Designing an antibody Fv against Flammeovirga cytochrome b5

The starting design is an antibody Fv whose VH and VL domains sit together on a surface made mostly of loops in cytochrome b5 from Flammeovirga. Every structure and binding effect described here is predicted by computation, not measured.

Target, possibly one domain of the protein: MEKITRSQLSLRNGQDKEEIWVAFEGKVYDMSNSRLWKNGKHYEHWAGQDLTPEMKDAPHTAFVFDKFDPIGELVD

Starting design: VH: EVQLVESGGGLVKPGGSLRLSCAASGFTFSSYWMSWVRQTPEKRLEWVATIRQLGNTKYFPDSVQGRFTISRDNAKNSLYLQMNSLRAEDTAVYYCARDGDYTSPDDEDSWGQGTTVTVSS VL: DIVMTQTPLSLSVTPGQPASISCKSSQSLLDQEGANILNWYLQKPGQSPQLLIYLASKRASGVPDRFSGSGSGTDFTLKISRVEAEDVGVYYCLQDLKDPWTFGGGTKVEIK

This is the structural model for those sequences.
């Protein structure tokens, strides 16, 4: 139910703040416990962003977030 | 040219304390998780501590929890391990390590040369 | 804690012959994306450990293609297709999936 602004999201990139948050298809996920997102990076993708445009066509998009519960909804 | 240089090892009695340092260069230190890993005299490798980029999140195994503290100074490109209540089983070579991620060859794990800690009566 | 078991404990290999090292975990190392979060390291005599393989099968930078990693879930193998003198040392697997992050006990490789 939490509403998360793009400004809040942009700081949670694992670099500016230690949280590693990613938005995909209107929902925000905390990826801090995923070893593939260490340092705020996942292959060529950076945390703290809405990655819907970058990831919707990727071969592995369907399961990147399948096992995560969203922590909020992206607003703005 | 990632370089990690550990220092501060030595001989200490059981129950004593020791502070290890690691000087980092050749990469953007503040962008990486950093770890300490130790190698016992029997050549076993044991993870000891990890600290995230800003120093706010830290991880420890049960064997050192409450006795060891990890810290970093990003302005000085330095990583530290404070070891208290030392035991004989803490005797090891202690390595400073940059935690790699899985994104590119430039971001792989890198380890220093190690510093030796001996805990003995 | 995830227990990592390596076999054999030591291996003597005639130069130019293959070598194979096993690493078994007490729990699956598959993450939620289906990646195996398993690394291999080589510690050459007098040196610190160096990354050889990550994600079970991907070679680290500068690692010769005679090294290959395979396996999934709980059973993993490191193979050296033709052992050379510079490959002498102790090989370790590491599970990087779940804290505490744990290493295998090591496999010493020697040249005969």
């Amino acid at each position: 139910m939490e509403k998360i602004t793009r400004s809040q999201l942009s700081l949670r990139n694992g670099q500016d703040k230690e949280e590693i948050w990613v938005a995909f298809e209107g929902k925000v996920y905390d990826m801090s416990n995923s070893r593939l997102w260490k340092n705020g990076k996942h292959y060529e993708h950076w945390a703290g962003q809405d990655l819907t445009p970058e990831m919707k066509d990727a071969p592995h998009t369907a399961f990147v977030f399948d096992k995560f519960d969203p922590i909020g909804e992206l607003v703005d | 040219e990632v370089q990690l240089v550990e220092s501060g090892g030595g001989l200490v009695k059981p129950g004593g304390s020791l502070r290890l340092s690691c000087a980092a260069s050749g990469f953007t230190f503040s962008s990486y998780w950093m770890s300490w890993v130790r190698q016992t005299p029997e050549k076993r490798l044991e993870w000891v501590a990890t600290i995230r980029q800003l120093g706010n999140t830290k991880y420890f195994p049960d064997s050192v929890q409450g006795r060891f503290t990890i810290s970093r100074d990003n302005a000085k490109n330095s990583l530290y391990l404070q070891m208290n209540s030392l035991r004989a089983e803490d005797t090891a070579v202690y390595y400073c390590a940059r935690d790699g991620d899985y994104t590119s060859p430039d971001d792989e794990d890198s380890w220093g040369q190690g510093t030796t800690v001996t805990v003995s009566s | 804690d995830i227990v990592m078991t390596q076999t054999p404990l030591s291996l003597s290999v005639t130069p130019g012959q293959p070598a194979s090292i096993s690493c078994k975990s007490s729990q699956s190392l598959l993450d939620q994306e289906g990646a195996n979060i398993l690394n291999w390291y080589l510690q050459k005599p007098g040196q610190s450990p160096q990354l050889l393989i990550y994600l079970a099968s991907k070679r680290a930078s500068g690692v010769p293609d005679r090294f290959s990693g395979s396996g999934s879930g709980t059973d993993f193998t490191l193979k050296i297709s033709r052992v050379e003198a510079e490959d002498v040392g102790v090989y370790y697997c590491l599970q990087d999936l779940k804290d505490p992050w744990t290493f295998g006990g090591g496999t010493k490789v020697e040249i005969k």

Numbering runs sequentially along each chain. Binder residues are marked VH or VL, and unmarked residues belong to the target.

CDR-H2 gathers around the target's Glu18, while CDR-H1 reaches Gln15, Lys38 and Asn39. CDR-H3 lies along the stretch from Lys38 to Tyr43. CDR-L1 covers a patch that includes Leu36, His42, Val64 and Phe68, and CDR-L3 meets the positively charged Arg35 and Lys38. Each round is compared with the reference, the best design so far, which is initially the starting design.

Problem 1. Is the variant with VH threonine 57 to asparagine expected to keep, gain or lose binding?

Solution. It is likely to lose binding, so the reference stands. In CDR-H2, VH Thr57 hydrogen-bonds to Glu18 through both backbone and side chain. Asparagine is also polar, but its amide may be unable to reach the spot the hydroxyl occupies. This is an inference, as the variant has no reliable modelled placement.

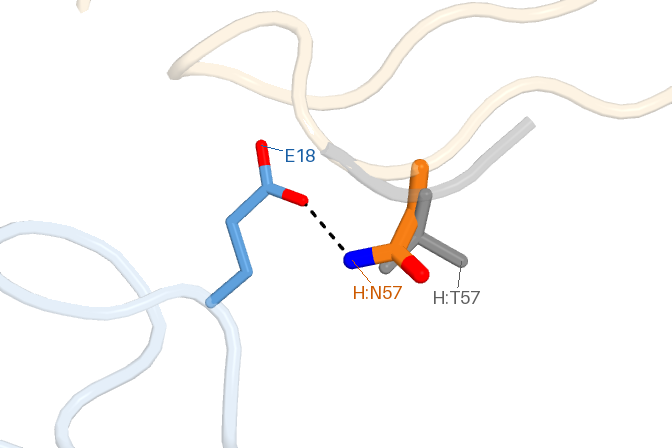
VH threonine 57 to asparagine, with the old side chain gray, the new one orange and target Glu18 blue. Only one of the repeated predictions is pictured each time, with dashes for its possible hydrogen bonds; a bond that most other predictions lack is treated as absent in the text.

Problem 2. Will the target be bound less tightly after VH arginine 52 to threonine?

Solution. Yes, less tightly, according to the prediction, and arginine stays. VH Arg52 in CDR-H2 rests against Glu18 and hydrogen-bonds to the backbones of Glu18 and Ser32. The new contacts are uncertain, but threonine is probably too short to span these sites, and it offers no positive charge beside the glutamate.

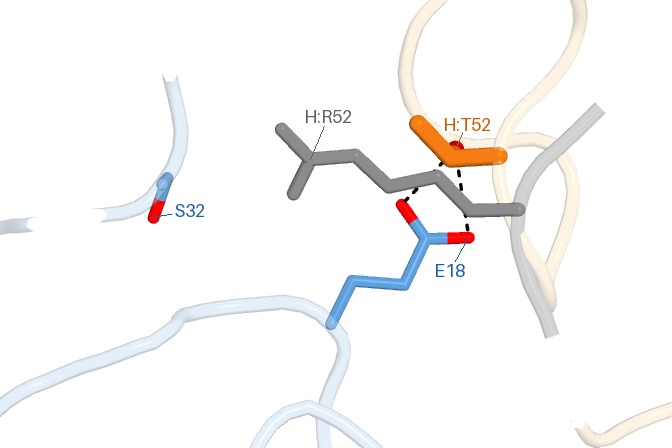
VH arginine 52 to threonine, with target Glu18 and Ser32.

Problem 3. Are VH serine 31 to histidine and VH threonine 57 to isoleucine together predicted to strengthen or weaken binding?

Solution. They are predicted to weaken it, and neither is kept. VH Ser31 in CDR-H1 hydrogen-bonds to Gln15, as VH Thr57 does to Glu18. Both replacements remove a hydroxyl and add bulk, which could disturb these bonds. The variant cannot be placed with confidence, and the two effects cannot be separated.

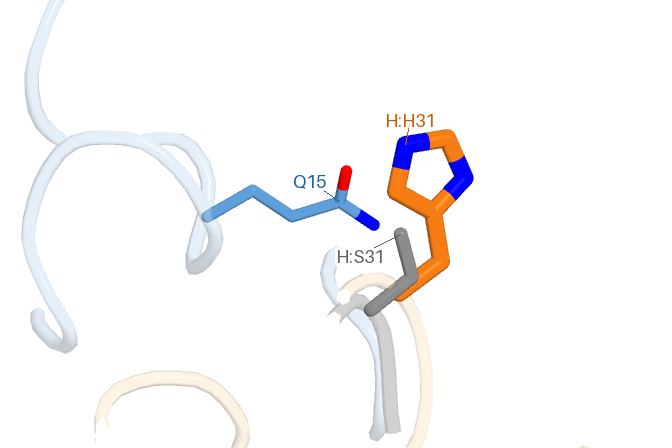
VH serine 31 to histidine, with target Gln15.

Problem 4. Should I prioritize VH aspartate 99 to leucine when choosing which binders to make?

Solution. No, deprioritize it; predicted binding falls sharply. VH Asp99 in CDR-H3 only grazes Arg35, Lys38 and Asn39, so direct contact hardly explains so large a loss. Charges attract at a distance, however, and an acid plausibly suits this basic neighbourhood far better than a hydrocarbon. Where leucine would sit is unresolved.

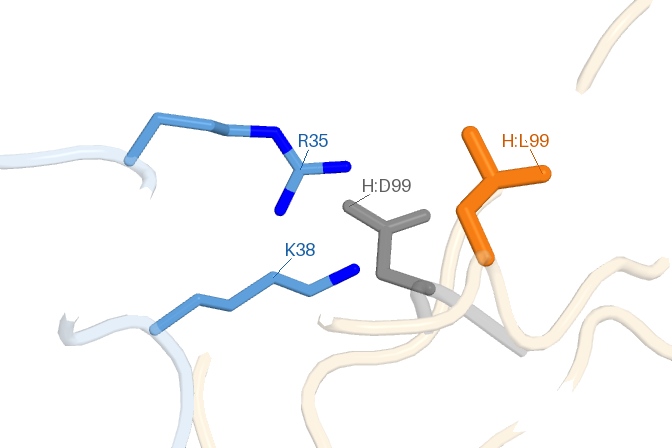
VH aspartate 99 to leucine, with target Arg35 and Lys38.

Problem 5. If the replacement VL glutamate 33 to valine were made, would you call the result a stronger or weaker binder?

Solution. Weaker, by prediction, so it is dropped. VL Glu33 in CDR-L1 lies against Leu36, His42 and Val64 and hydrogen-bonds to His42. No dependable structure emerges for the variant. Valine might seem suited to the nonpolar neighbours, but its side chain is shorter and cannot hydrogen-bond, which may explain the loss.

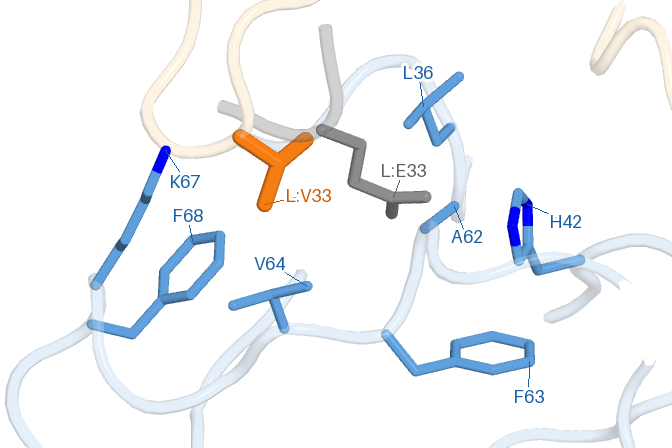
VL glutamate 33 to valine, with target residues including Leu36, His42 and Val64.

Problem 6. Is a variant combining VH arginine 52 to tyrosine with VL leucine 97 to phenylalanine expected to keep, gain or lose binding?

Solution. It is likely to lose a great deal of binding, and the reference stands. Tyrosine may fail to reproduce the arginine's bonds to Glu18 and Ser32. VL Leu97 in CDR-L3 has only glancing contact with Arg35, where a ring might cause crowding. With the variant's position uncertain, either replacement or both could be responsible.

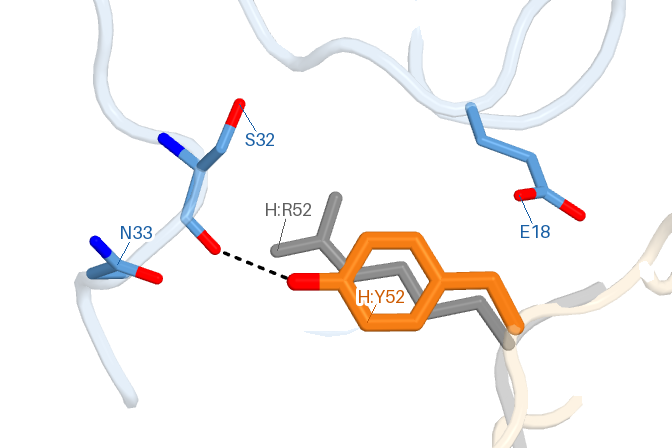
VH arginine 52 to tyrosine, with target Glu18, Ser32 and Asn33.

Problem 7. Will the target be bound less tightly after VL tryptophan 101 to tyrosine?

Solution. No, about equally tightly in the model, so the reference is unchanged. Both rings lean on Arg35 from CDR-L3, and tyrosine adds a hydrogen bond to it. Elsewhere, VH Asp99 gains a salt bridge to Lys38 while VH Asp101 loses one to Lys41. The gains and losses appear to balance.

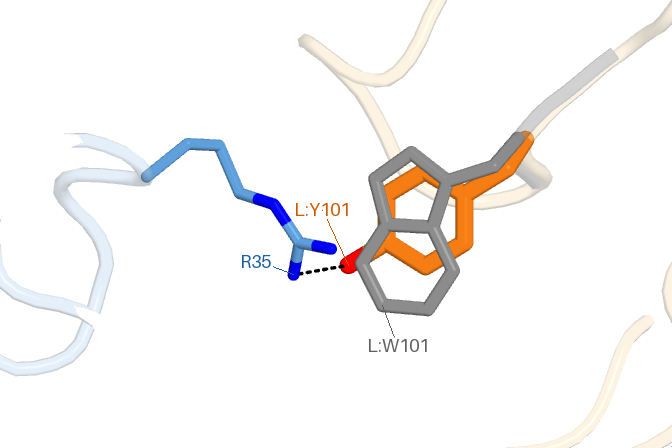
VL tryptophan 101 to tyrosine, with target Arg35.

Problem 8. Is VL aspartate 96 to glutamine predicted to strengthen or weaken binding?

Solution. It is predicted to weaken it greatly and is discarded. VL Asp96 in CDR-L3 forms salt bridges with Arg35 and Lys38, and its backbone hydrogen-bonds to Arg35. The variant's contacts are unknown, but a neutral amide cannot form salt bridges, making lost charge the likely cause.

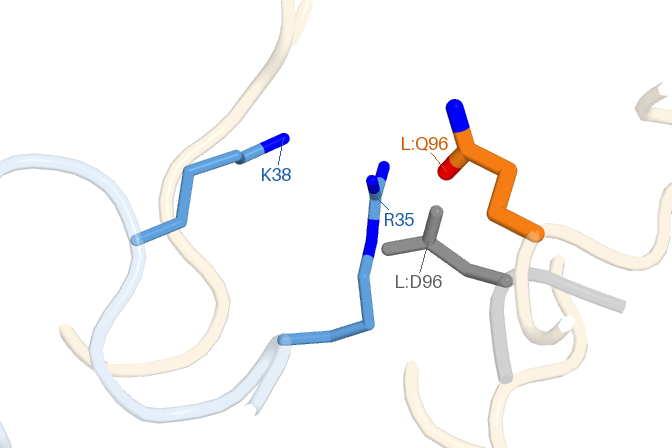
VL aspartate 96 to glutamine, with target Arg35 and Lys38.

Problem 9. Should I prioritize VH threonine 103 to asparagine together with VL isoleucine 37 to glutamine?

Solution. No, set the pair aside; predicted binding falls. VH Thr103 in CDR-H3 nestles against Lys41, His42 and Tyr43, and VL Ile37 in CDR-L1 against Arg35 and Leu36. Polar amides may fit these surfaces less well than branched side chains do. The round gives no trustworthy structure and isolates neither replacement.

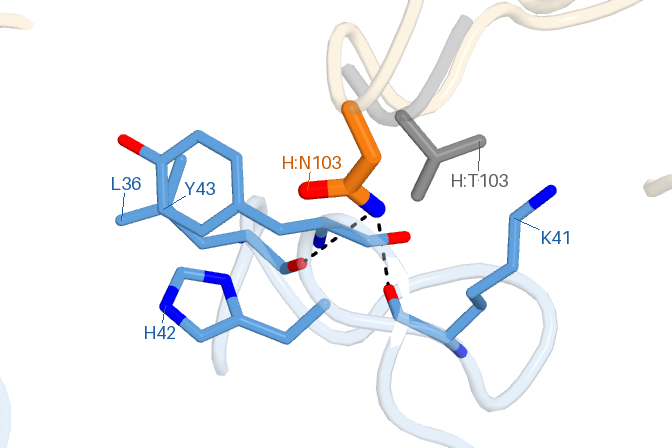
VH threonine 103 to asparagine, with target Leu36, Lys41, His42 and Tyr43.

Problem 10. With VL aspartate 96 to glutamate, would you call the result a stronger or weaker binder?

Solution. Weaker, though the predicted loss is smaller than with glutamine. Aspartate stays. Glutamate retains the charge that pairs with Arg35 and Lys38 but carries it one carbon farther out. Its placement is uncertain, yet the comparison suggests that both charge and length matter.

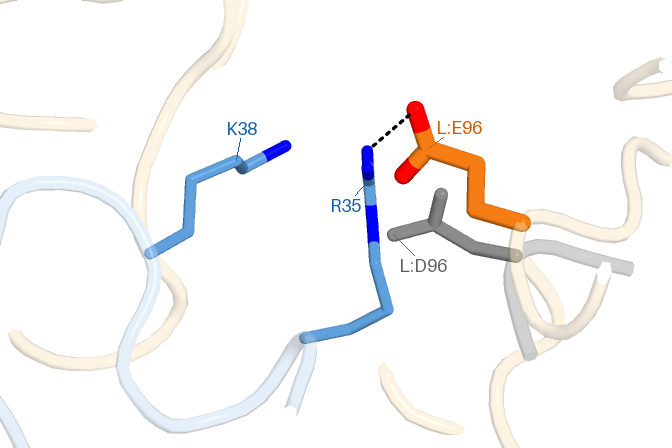
VL aspartate 96 to glutamate, with target Arg35 and Lys38.

Problem 11. Is VH serine 31 to glutamate expected to keep, gain or lose binding?

Solution. It is likely to keep it, which leaves the reference in place. The backbone hydrogen bond to Gln15 survives, while the side chain trades its hydrogen bond for packing against the same residue. VH Arg52 also loses its bond to Ser32. The serine hydroxyl therefore seems dispensable.

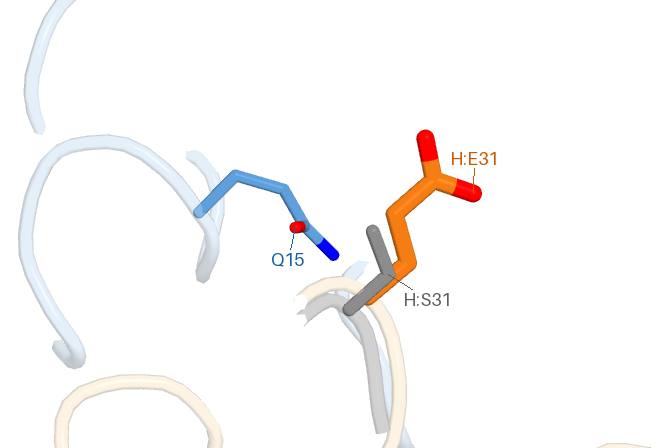
VH serine 31 to glutamate, with target Gln15.

Problem 12. Will the target be bound less tightly after VL aspartate 99 to glutamate?

Solution. No, it is predicted to be bound more tightly, and this variant becomes the reference. Neither acid makes lasting contact with the target from this CDR-L3 position. On the other chain, VH Asp99 gains a salt bridge to Lys38, and VH Arg52 loses its bond to Ser32. The effect may be indirect, as these contacts do not clearly explain it.

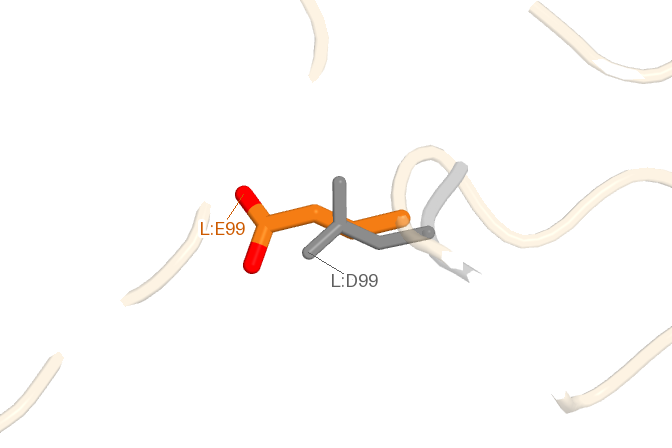
VL aspartate 99 to glutamate, with no target residue near enough to be drawn.

Problem 13. Is VL aspartate 96 to tryptophan predicted to strengthen or weaken binding?

Solution. It is predicted to weaken it severely and is not kept. Tryptophan preserves the backbone bond to Arg35 and lies against that residue, but the salt bridges from this position to Arg35 and Lys38 vanish. VH Tyr102 also loses its packing against Arg35 and Leu36. A new backbone bond from VL Leu97 to Arg35 apparently cannot compensate. As with glutamine, removing the charge seems costly.

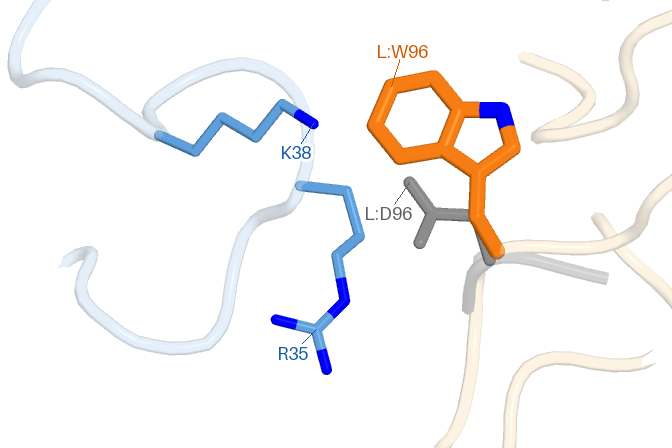
VL aspartate 96 to tryptophan, with target Arg35 and Lys38.

Problem 14. Should I prioritize VH tyrosine 32 to lysine?

Solution. Yes, prioritize it; predicted binding rises, and it joins VL Glu99 in the reference. Both old and new residues merely brush Asn39 from CDR-H1. Elsewhere, VH Leu54 gains contact with Lys17, and VH Thr103 leaves Lys41, meets Leu36 and hydrogen-bonds to the Tyr43 backbone. VH Asp101 gives up packing against Lys38 and a bond to Asn39. The benefit may come from neighbouring loops settling differently.

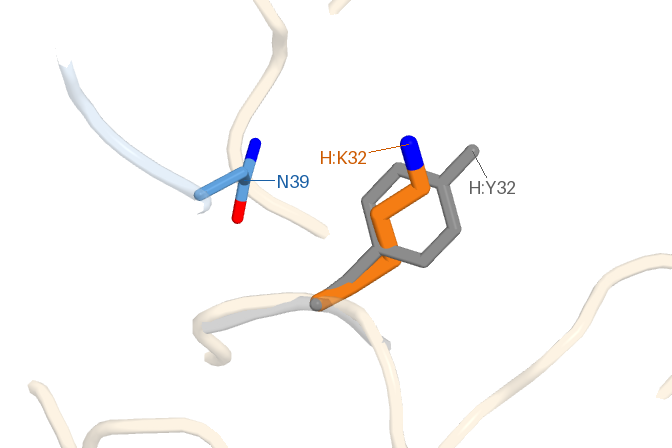
VH tyrosine 32 to lysine, with target Asn39.

Problem 15. If the replacement VH leucine 54 to tyrosine were made, would the result be a stronger or weaker binder?

Solution. Much weaker, as computed, so leucine stays. VH Leu54 in CDR-H2 rests on Lys17 and Glu18, with a backbone bond to the latter. Tyrosine keeps these contacts and extends to Gln15 and Asp16, hydrogen-bonding to their backbones. The contacts do not explain the loss, although strain or the cost of displacing water from this polar loop might.

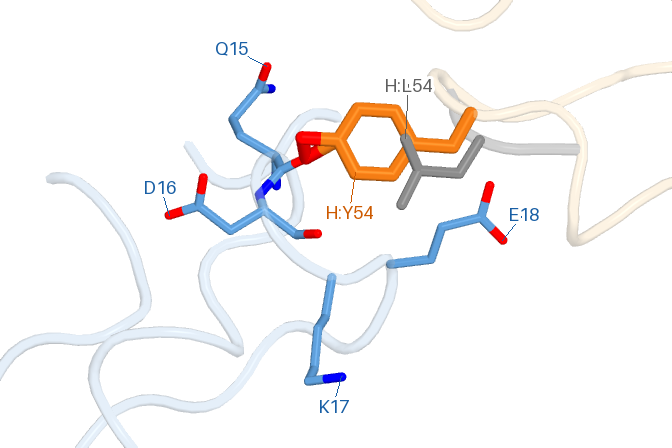
VH leucine 54 to tyrosine, with target Gln15, Asp16, Lys17 and Glu18.

Problem 16. Is the variant with VH asparagine 56 to lysine and VL tryptophan 101 to arginine expected to keep, gain or lose binding?

Solution. It is likely to gain binding, and both replacements enter the reference. In CDR-H2, VH Lys56 keeps the backbone bond to Glu18 but loses the packing there; its charge may suit that acidic neighbour. VL Arg101 gives up tryptophan's packing against Arg35 and puts a positive charge near Arg35 and Lys38, normally a liability. Meanwhile VL Asp96 gains packing against Arg35, and VH Arg52 swaps its bond to the Glu18 backbone for one to Ser32, also approaching the like-charged Arg35. These mixed changes give no clear explanation, and neither replacement can be credited alone.

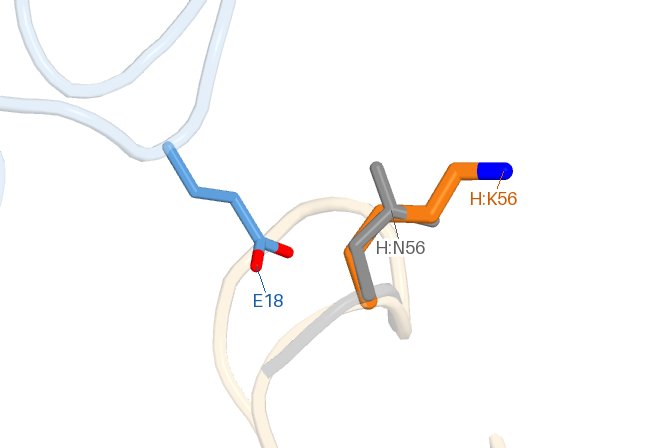
VH asparagine 56 to lysine, with target Glu18.

Problem 17. Will the target be bound less tightly after VH tyrosine 102 to isoleucine?

Solution. Yes, far less tightly by prediction, and tyrosine is retained. VH Tyr102 in CDR-H3 lies against Arg35 and Leu36. A flat aromatic ring suits both an arginine's charged plane and a leucine's hydrocarbon. Smaller, branched isoleucine probably cannot serve both, though its own placement is uncertain.

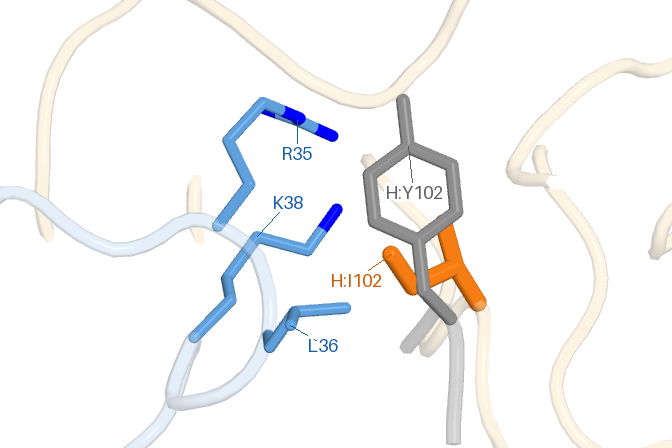
VH tyrosine 102 to isoleucine, with target Arg35, Leu36 and Lys38.

The best design overall is the reference from round 16, carrying VH Lys32, VH Lys56, VL Glu99 and VL Arg101. It is predicted to bind far better than the starting design, and its interface is modelled with confidence.

Final design: VH: EVQLVESGGGLVKPGGSLRLSCAASGFTFSSKWMSWVRQTPEKRLEWVATIRQLGKTKYFPDSVQGRFTISRDNAKNSLYLQMNSLRAEDTAVYYCARDGDYTSPDDEDSWGQGTTVTVSS VL: DIVMTQTPLSLSVTPGQPASISCKSSQSLLDQEGANILNWYLQKPGQSPQLLIYLASKRASGVPDRFSGSGSGTDFTLKISRVEAEDVGVYYCLQDLKEPRTFGGGTKVEIK

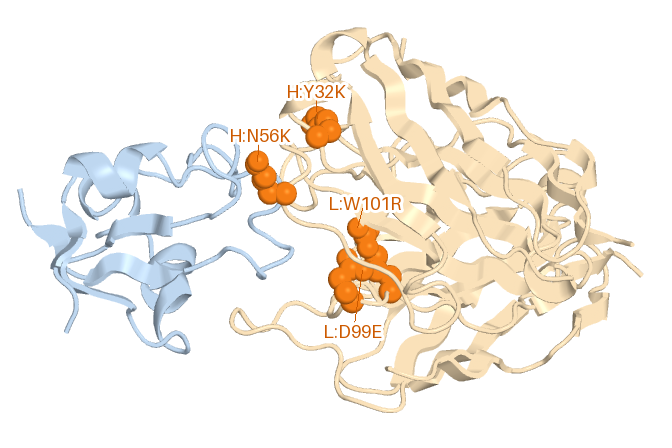
The whole final complex, with the target pale blue, the binder pale orange and side chains that differ from the start as orange spheres.

For this target, the predictions favor acids facing Arg35 and Lys38. VL position 96 does best with short, charged aspartate. VH Asp99 and VL Glu99 form salt bridges with Lys38 and Arg35 respectively in the final model, although neither position has much contact at the start. Around Leu36 and His42, the predictions favor the aromatic ring of VH Tyr102 and the reach and hydrogen bonding of VL Glu33, with less certain support for branched VH Thr103 and VL Ile37. At Glu18, they favor CDR-H2 backbone bonds accompanied by long, basic VH Arg52, aliphatic VH Leu54 and the hydroxyl of VH Thr57.

There appears to be room for variation at VH positions 31, 32 and 56 and VL position 101, with VH Lys32 favored on its own and VH Lys56 and VL Arg101 supported only as a pair. The predictions argue against neutralizing the acids near the basic patch, shortening side chains that span several target residues, or putting tyrosine at VH position 54 for the sake of extra contacts.